Q: The target is thioredoxin.
Target sequence: MYTELTEDTLQNIVNDNEKVVVQYGATWCGNCRIMKPKFKKLAAENEEIPFLYVDAEKLPESRKLATVDNLPTFAIFKNGELVNQVQSNQAESLINLFNELH
Starting binder sequence: DEELEEKYKDLLELDDEDFLSIEEIIQIIVAFINKLLEALKNAKKGTEKAIKELIFMLNQIPNFLEFLIIVYLYMKRKAQ

Predicted complex (target, then binder):
């Protein structure tokens, strides 16, 4: 299920859910906007898993859960822990990252 | 041009469906430029935080240029 996070609560969400997928972005990030529909499409195919869009500038505590040196950054969490992340504008990279969650 | 279109073919096919209006493209371009200028202005303070923010924004420039290429290819396809 796709949600845009409005409160800085990602830590709580990753603790409360077995699997979580995150797109880190910002309003000035063009590649983030291009990748958002692909992220939403994957979320629609996996509604049981939280897919969260996190503004890395507005939500600094949620940003700290991954290494966000470039945008977009996609991250996967399992059982409260970061499993892996990728910085890419390619749908294949997002899908390959997601498949690491099984 | 053909090599670039093949490289970004997947991205160009999905953009028409949801979100990429001319107005939105302009807003993103303006927002990036303003954010970069703000980071440059703040870097005059010389603080470690302001310099790190500038470095972060400078690191986004290649992605911004890639976005502009995608926009160019998108506009070219719509004009045909």
């Amino acid at each position: 299920m796709y949600t845009e996070l409005t409160e800085d609560t990602l830590q709580n969400i990753v603790n409360d859910n077995e699997k979580v997928v995150v797109q880190y972005g910002a309003t000035w990030c063009g590649n983030c906007r291009i990748m958002k529909p692909k992220f939403k499409k994957l979320a629609a195919e996996n509604e049981e898993i939280p897919f969260l869009y996190v503004d890395a500038e507005k939500l600094p505590e949620s940003r700290k859960l991954a290494t966000v040196d470039n945008l977009p950054t996609f991250a996967i969490f399992k059982n409260g822990e970061l499993v892996n992340q990728v910085q890419s504008n390619q749908a294949e990279s997002l899908i390959n990252l997601f498949n690491e969650l099984h | 041009d053909e090599e670039l279109e093949e490289k970004y073919k997947d991205l160009l096919e999905l953009d028409d469906e949801d979100f990429l209006s001319i107005e939105e493209i302009i807003q993103i371009i303006v927002a990036f430029i303003n954010k970069l200028l703000e980071a440059l202005k703040n870097a005059k303070k010389g603080t470690e935080k302001a310099i790190k923010e500038l470095i972060f924004m400078l690191n986004q420039i290649p992605n911004f240029l890639e976005f502009l290429i995608i926009v160019y290819l998108y506009m070219k396809r719509k004009a045909q």
The structures and the outcomes discussed here are all computed by a structure prediction model, and no experiment has tested them. How would predicted binding shift if the binder took on Leu11→Met + Lys35→Met + Phe56→Asp, in helices 1, 2 and 3?

A: It would probably not shift, so the starting design stays the best so far. Binder Leu11 sits against the target's Ile34 and Lys38; Met11 keeps Ile34 and reaches Asn89. Lys35 loses its salt bridge with the target's Glu57, though Met35 still covers Trp28. Asp56 gives up all of Phe56's contacts with Trp28, Arg63, Asp69 and Leu71. The prediction tolerates that loss in this company, and the contacts don't show what makes up for it.

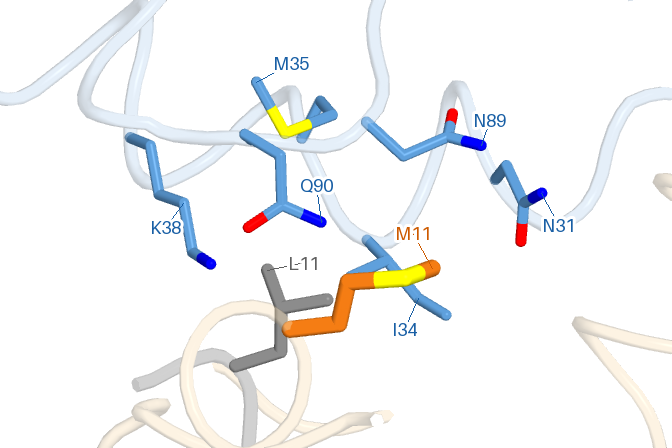
Leu11→Met, with the old side chain in gray, the new one in orange and the target's residues, including Ile34, Lys38 and Asn89, in blue. Dashes in these pictures mark polar contacts in a single prediction; the description keeps to bonds found in a majority of the models.

Q: Is Leu11→Trp + Asp18→Leu + Asn63→Asp an upgrade over the best design so far for predicted binding? Residue 11 is in helix 1, 18 in a loop and 63 in helix 3.

A: No, it's a predicted downgrade, and none of it is kept. Trp11 holds the target's Ile34 and gains a hydrogen bond to the backbone of Asn89. Leu18, like Asp18, makes only glancing contact. At position 63, Asn bonds to the target's Asn70 and to the backbone of Leu71, while its own backbone bonds to Asn31; Asp63 keeps only the Asn70 bond. Those lost bonds may explain the drop, but three changes came together.

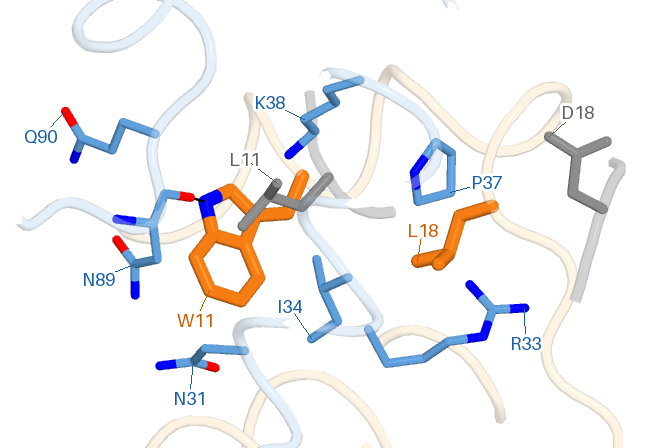
Leu11→Trp and Asp18→Leu, near the target's Arg33, Ile34, Pro37 and Asn89.

Q: Does Asp15→Lys, a single change in a binder loop, render the binder less effective at binding the target, by prediction?

A: No; it is predicted to be equally effective, and the best design so far keeps Asp15. Neither side chain has a lasting contact with the target. Reversing the charge here probably matters little because nothing on the target is near enough to respond strongly.

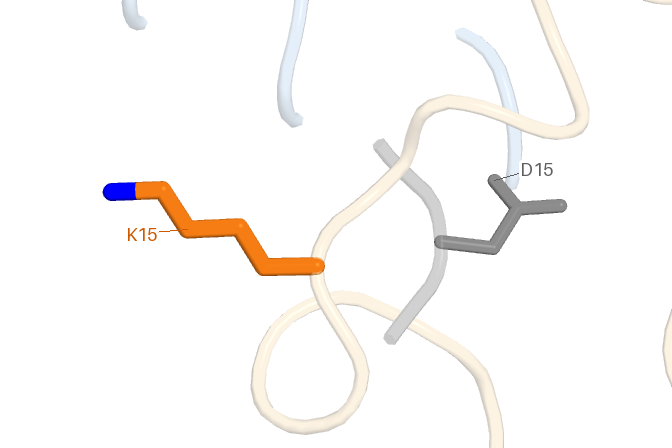
Asp15→Lys, with the old binder laid onto the new pose and no target residue close enough to draw.

Q: Would the Phe56→Asn + Asn59→Met + Gln60→Arg variant hurt the binder's predicted grip on the target? All three positions are in helix 3.

A: Yes, it would be expected to weaken binding, so the variant is dropped. Asn56 loses the contacts Phe56 made with the target's Trp28, Arg63, Asp69 and Leu71. Met59 gains nothing steady. Gln60 lies against Trp28 and Asn70 and bonds to the backbone of Asp69 and Leu71; Arg60 keeps Trp28 and bonds to Asn70, but puts its positive charge near the target's Arg63. That repulsion is a plausible part of the loss, though the variant can't separate it from the other changes.

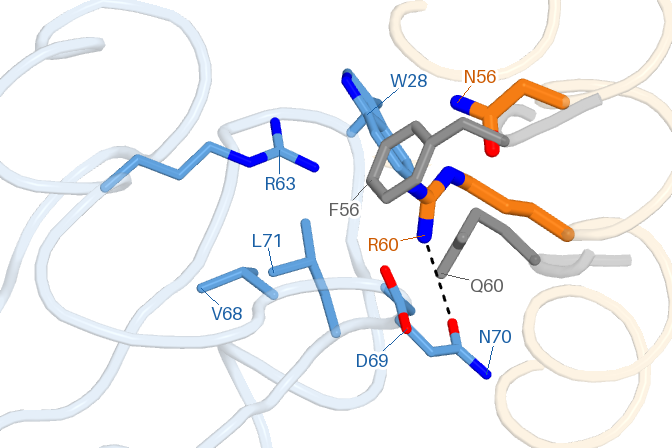
Phe56→Asn and Gln60→Arg, near the target's Trp28, Arg63, Asn70 and Leu71.

Q: Does Ala31→Leu + Phe56→Ile + Phe67→Glu compromise predicted recognition of the target? The first is in helix 2, the others in helix 3.

A: No, recognition is predicted to be unaffected, and the best design so far is unchanged. Leu31 trades Ala31's contact with the target's Trp28 for one with Thr27. Ile56 keeps all of Phe56's neighbors and adds Val68. Phe67 rests on Gly30 and Ile34; Glu67 gives up Ile34 but bonds to the backbone of Gly30 and Asn31. The new polar contacts may offset the lost greasy one.

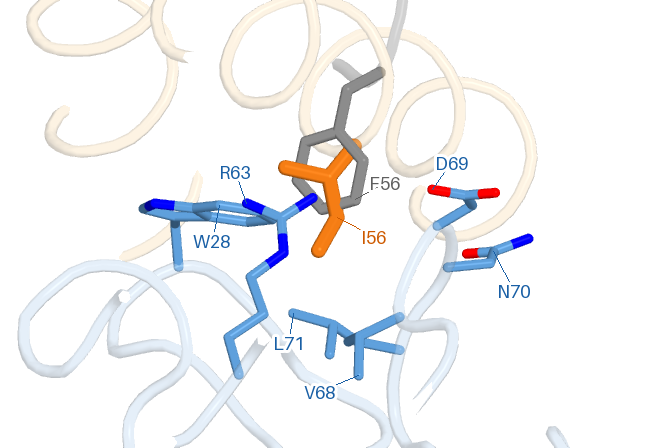
Phe56→Ile, near the target's Trp28, Arg63, Val68, Asp69 and Leu71.

Q: How would predicted binding shift with Leu14→Arg + Gln60→Met + Phe67→Asp, one change in a loop and two in helix 3?

A: It would probably weaken by a large margin, so nothing is carried forward. Arg14 reaches the target's Ile34 but brings a positive charge close to Lys38. Met60 has broad contact with Trp28, Cys29, Asn70 and Leu71, yet loses Gln60's hydrogen bonds. Asp67 only grazes Gly30 and Asn31, and binder Ile70 also lets go of Ile34. Asp is shorter than Glu, which may be why it doesn't make the backbone bonds seen with Glu67. How much each change costs is unknown.

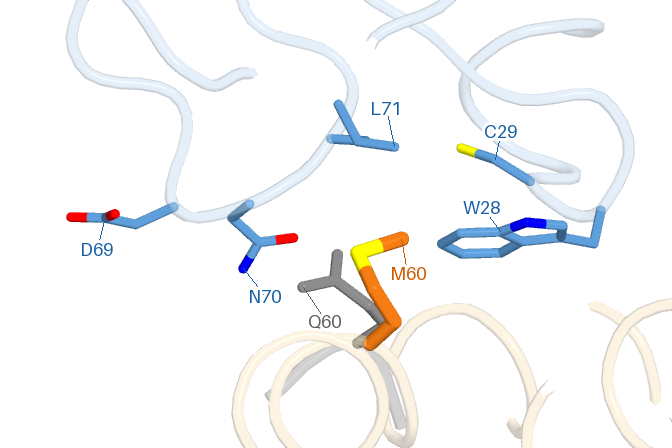
Gln60→Met, near the target's Trp28, Cys29, Asn70 and Leu71.

Q: Is Asp18→Leu + Glu24→Asp + Gln60→Trp an upgrade over the best design so far, by prediction? These sit in a loop, helix 2 and helix 3.

A: No, it's a predicted downgrade, and the best design so far stands. Leu18 again makes only light contact. Asp24 keeps the salt bridge with the target's Arg33 but loses the closer packing of Glu24. Trp60 spreads over Trp28, Cys29, Asn70 and Leu71 without the hydrogen bonds of Gln60, and Phe56 loses Arg63 and Asp69. Perhaps the bulk of Trp60 disturbs its surroundings, but the three changes can't be told apart.

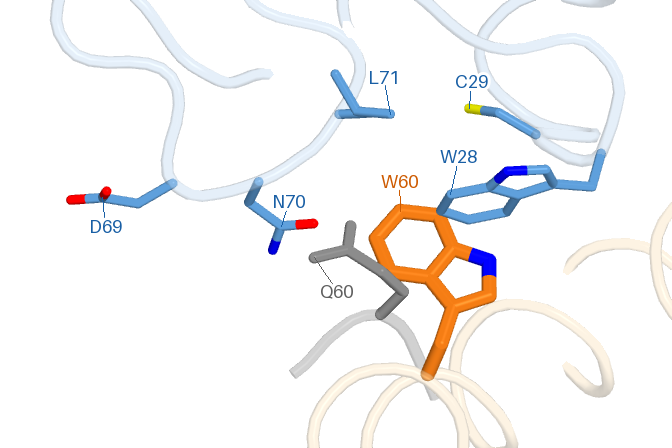
Gln60→Trp, near the target's Trp28, Cys29, Asn70 and Leu71.

Q: Does Val30→Ile, alone in helix 2, render the binder less effective at binding the target, by prediction?

A: No; the two are predicted to be equally effective, and Val30 stays. Neither residue has a steady contact with the target. Both are greasy and close in size, so little change is unsurprising.

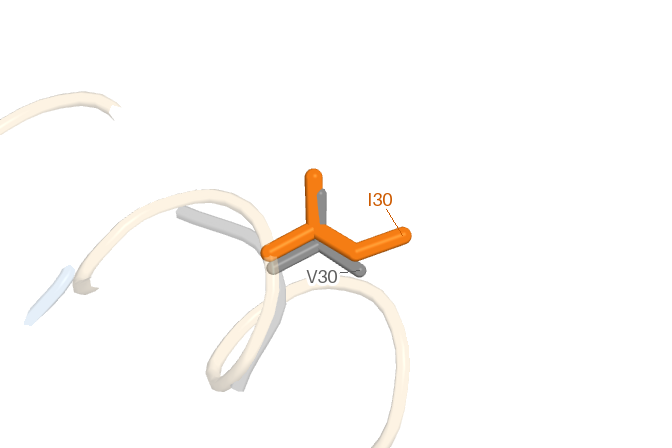
Val30→Ile, with no target residue close enough to draw.

Q: Would the Glu53→Arg + Gln60→Asn + Leu65→Ile variant, all in helix 3, hurt the binder's predicted grip on the target?

A: No, binding should hold steady in the model, and the changes are not adopted. Glu53 sits near the target's Glu57, like charge facing like; Arg53 forms a salt bridge with it instead. Binder Lys35 loses its own salt bridge to that same Glu57, so one ion pair seems to replace another. Asn60 keeps Trp28, Asn70 and the bond to the backbone of Leu71, losing only the one to Asp69. Residue 65 has no steady target contact either way.

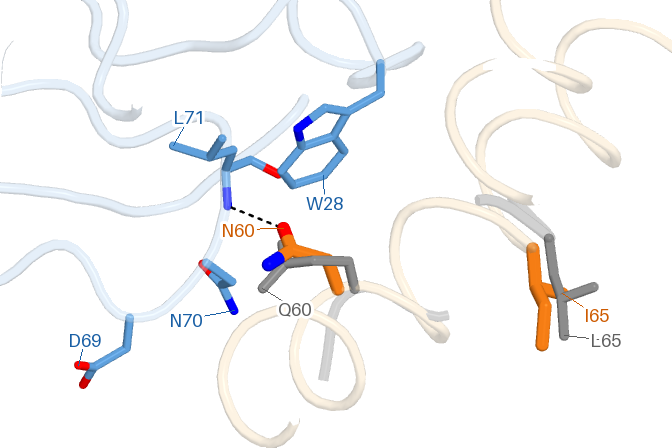
Gln60→Asn and Leu65→Ile, near the target's Trp28, Asp69, Asn70 and Leu71.

Q: Does Tyr72→Leu, a single change in helix 3, compromise predicted recognition of the target?

A: No, recognition is predicted to be unaffected, and Tyr72 remains. Neither side chain holds a steady contact with the target. Binder Glu66 picks up some packing on the target's Asn89, which doesn't visibly change the outcome.

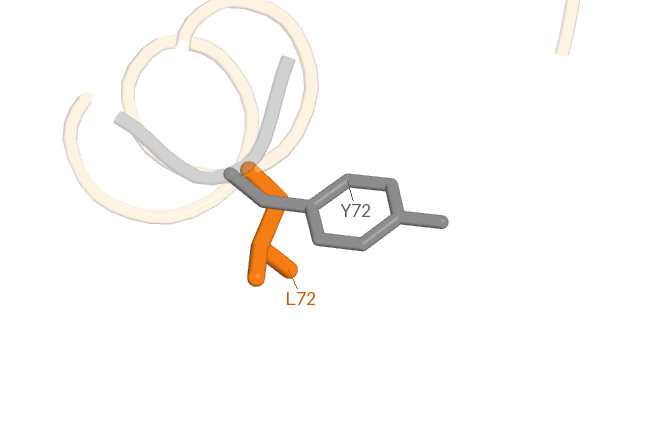
Tyr72→Leu, with no target residue close enough to draw.

Q: How would predicted binding shift with Leu20→Thr + Phe56→Gln + Gln60→Val? Residue 20 is in a loop, the other two in helix 3.

A: It would probably weaken by a large margin, so the variant is set aside. Thr20, like Leu20, only brushes the target's Arg33. Gln56 loses firm contact with Trp28 and Leu71. Val60 still touches Trp28 but can't hydrogen-bond through its side chain, and unchanged Asn63 loses its bonds to Asn31, Asn70 and Leu71. The loss of so many polar contacts is a likely cause, though no one change can be blamed.

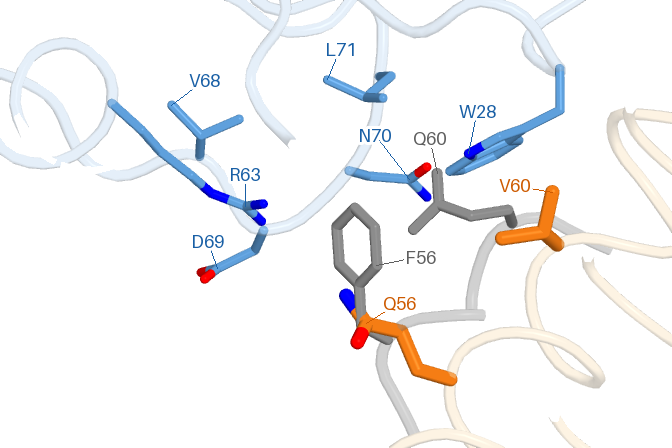
Phe56→Gln and Gln60→Val, near the target's Trp28, Arg63, Asn70 and Leu71.

Q: Is Leu37→Ile + Lys45→Ser + Gln60→Asn an upgrade over the best design so far, by prediction? The first two are in helix 2, the last in helix 3.

A: No, it's a predicted sideways move, and the best design so far stays put. Residues 37 and 45 have no steady target contact before or after. Asn60 keeps Trp28, Asn70 and the bond to the backbone of Leu71, and the neighboring Asn59 gains a backbone bond to Asn70. Asn is a shorter relative of Gln with the same polar group, which fits the small effect.

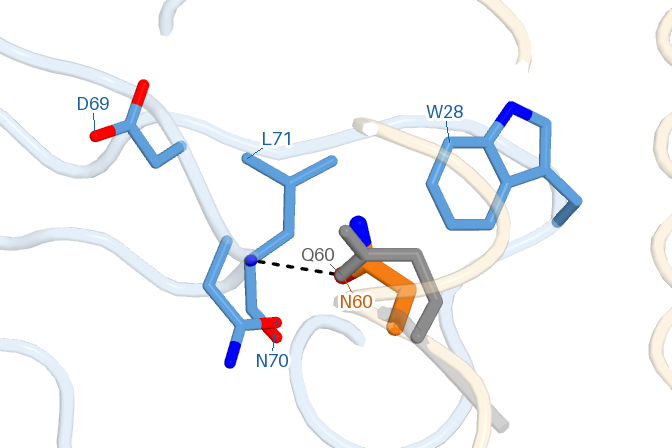
Gln60→Asn, near the target's Trp28, Asp69, Asn70 and Leu71.

Q: Does Leu14→Tyr + Asn59→Asp + Gln60→Ser, one change in a loop and two in helix 3, render the binder less effective at binding the target, by prediction?

A: No; it is predicted to be equally effective, and the best design so far is unchanged. Leu14 touches only the target's Lys38, whereas Tyr14 covers Ile34, Pro37 and Lys38 and bonds to the backbone of Ile34. Asp59 gains a backbone bond to Asn70. Ser60 keeps Trp28 but loses the rest of Gln60's contacts. Gains at the loop may balance losses in the helix.

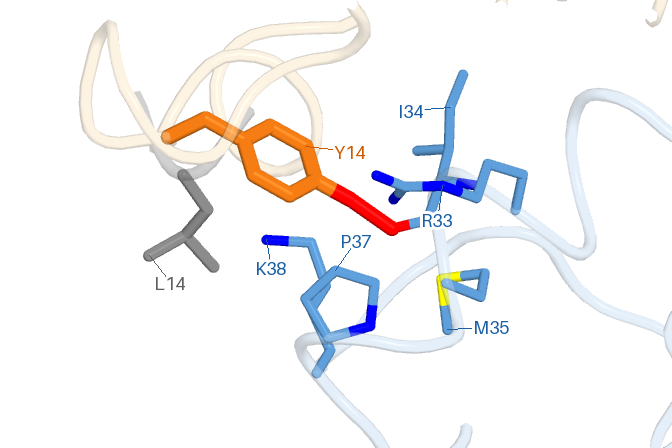
Leu14→Tyr, near the target's Ile34, Pro37 and Lys38.

Q: Would the Asp10→Glu + Phe32→Asn + Asn63→Gln variant, with one change in each helix, hurt the binder's predicted grip on the target?

A: Yes, it would be expected to weaken binding, and the changes are discarded. Glu10 keeps the backbone bond to the target's Lys38. Asn32 still touches Trp28 and bonds to its backbone, but replaces an aromatic ring with a small polar group. Gln63 keeps only the backbone bond to Asn31, losing Asn63's bonds to Asn70 and Leu71. Those losses at 63 are a reasonable suspect, with the change at 32 another.

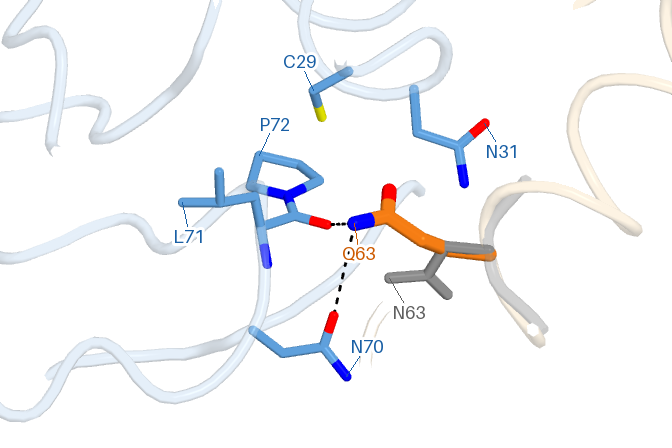
Asn63→Gln, near the target's Asn31, Asn70 and Leu71.

Q: Does Leu20→Pro + Lys44→Leu + Gln60→Asn compromise predicted recognition of the target? These sit in a loop, helix 2 and helix 3.

A: No, recognition is predicted to improve, and all three changes are carried forward in a new best design. Pro20 settles against the target's Arg33, which Leu20 scarcely met, and nearby Leu14 gains Ile34. Residue 44 has no steady target contact. Asn60 keeps Trp28, Asn70 and the bond to the backbone of Leu71. Since Asn60 brought no gain in two other combinations, the benefit may lie in the other changes or in the mix.

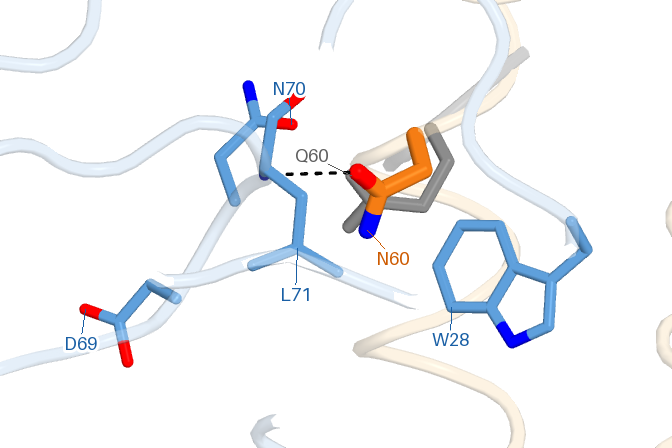
Gln60→Asn, shown with the target's Trp28, Asp69, Asn70 and Leu71.

Q: How would predicted binding shift if that design also took on Ile69→Thr in helix 3?

A: It would probably strengthen, so Thr69 joins the best design so far. The change is alone, so the predicted gain belongs to it. Yet neither Ile69 nor Thr69 has a steady contact with the target, and the contacts don't explain the improvement.

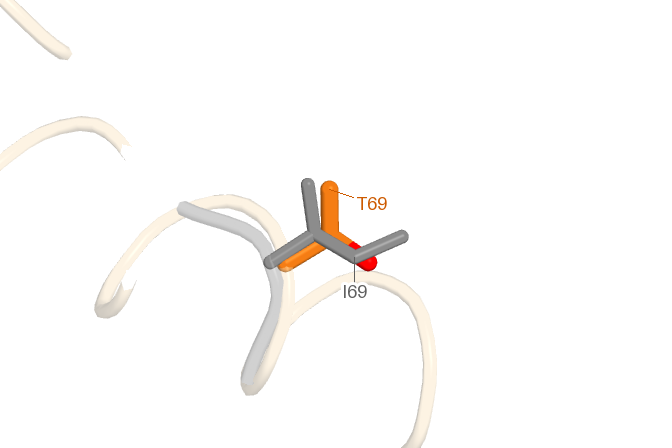
Ile69→Thr, with no target residue close enough to draw.

Q: Is Leu11→Gln + Leu14→Met + Glu53→Asp an upgrade over the best design so far, by prediction? They lie in helix 1, a loop and helix 3.

A: Yes, it's a predicted upgrade, and all three changes are kept. Leu11 lies on the target's Ile34; Gln11 instead bonds to the backbone of Asn89. Met14 moves from Pro37 to Ile34, so that greasy spot stays covered. Residue 53 has no steady contact before or after. Some contacts disappear, including Asp10's backbone bond to Lys38, so the gain isn't a matter of more contacts everywhere, and its source among the three is unclear.

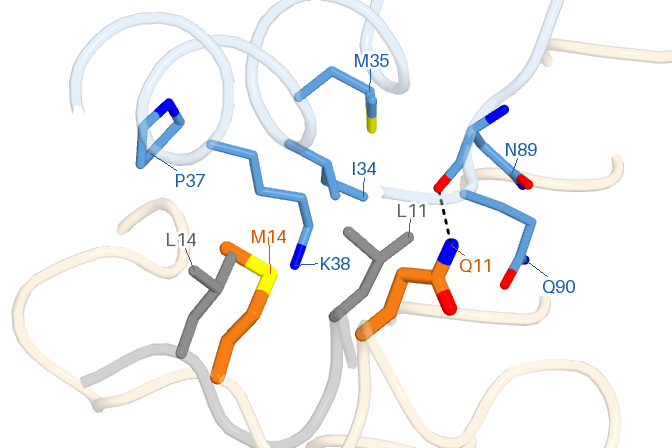
Leu11→Gln and Leu14→Met, near the target's Ile34, Pro37, Lys38 and Asn89.

Q: Does Lys35→Ile, alone in helix 2, render this latest design less effective at binding the target, by prediction?

A: No; it is predicted to be equally effective, and the best design so far keeps Lys35. Ile35 still covers the target's Trp28 but can't form the salt bridge with Glu57. That ion pair seems to add little here, perhaps because contact with Trp28 is what counts at this position.

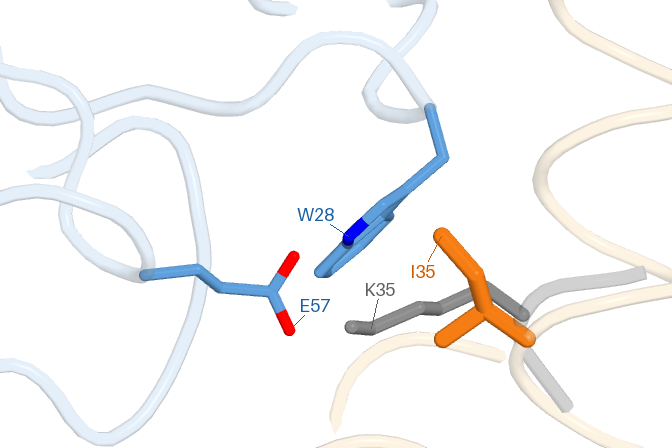
Lys35→Ile, near the target's Trp28 and Glu57.

Q: Which design stands as the overall best?

A: It is the one carrying Leu11→Gln, Leu14→Met, Leu20→Pro, Lys44→Leu, Glu53→Asp, Gln60→Asn and Ile69→Thr, and it is predicted to bind far better than the start.
Final binder sequence: DEELEEKYKDQLEMDDEDFPSIEEIIQIIVAFINKLLEALKNALKGTEKAIKDLIFMLNNIPNFLEFLTIVYLYMKRKAQ

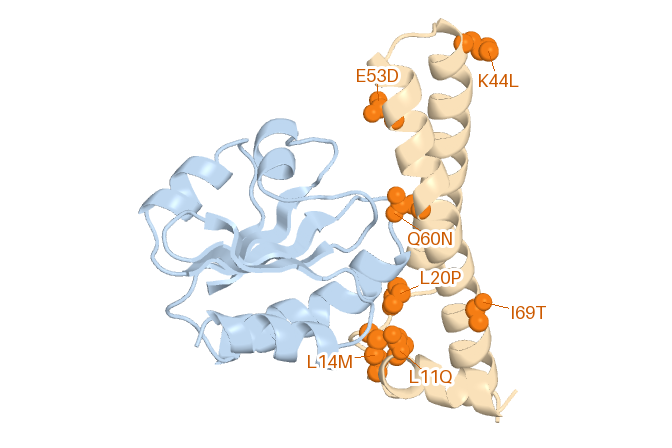
The whole final complex, with the target in pale blue, the binder in pale orange and the side chains that differ from the start as orange spheres.

Q: What, then, does this target want from a binder?

A: The predictions favor a greasy patch ringed by well-placed polar groups. Binder Ala31, Phe32, Lys35, Phe56 and Met57 gather around the target's Trp28. Position 35 needs only a side chain that covers Trp28, since Met and Ile held up as well as Lys. Phe56 looks replaceable by Ile; polar substitutes gave mixed results, always alongside other changes, so a greasy residue is the safer choice.

Asn60 and Asn63 serve the stretch around the target's Asn70 and Leu71. Position 60 favors a small or mid-sized polar residue: Gln, Asn and Ser were tolerated, while variants with Arg, Met, Trp or Val there all fell back, in company. Asn63 is best left alone, as both variants that altered it lost bonds and ranked worse.

Facing the target's Ile34, position 14 favors Met or another uncharged side chain, and Arg near Lys38 is best avoided. Phe67 and Ile70 cover the same area; Glu was tolerated at 67, but Asp appeared in a much weaker variant. Glu24 pairs with Arg33, where Pro20 also fits, and Gln11 can reach Asn89. These last two arrived in mixed sets, so their own value is unproven.

Finally, a residue away from the interface can still matter: Thr69 improved the prediction by itself, while changes at 15, 30 and 72 did nothing noticeable.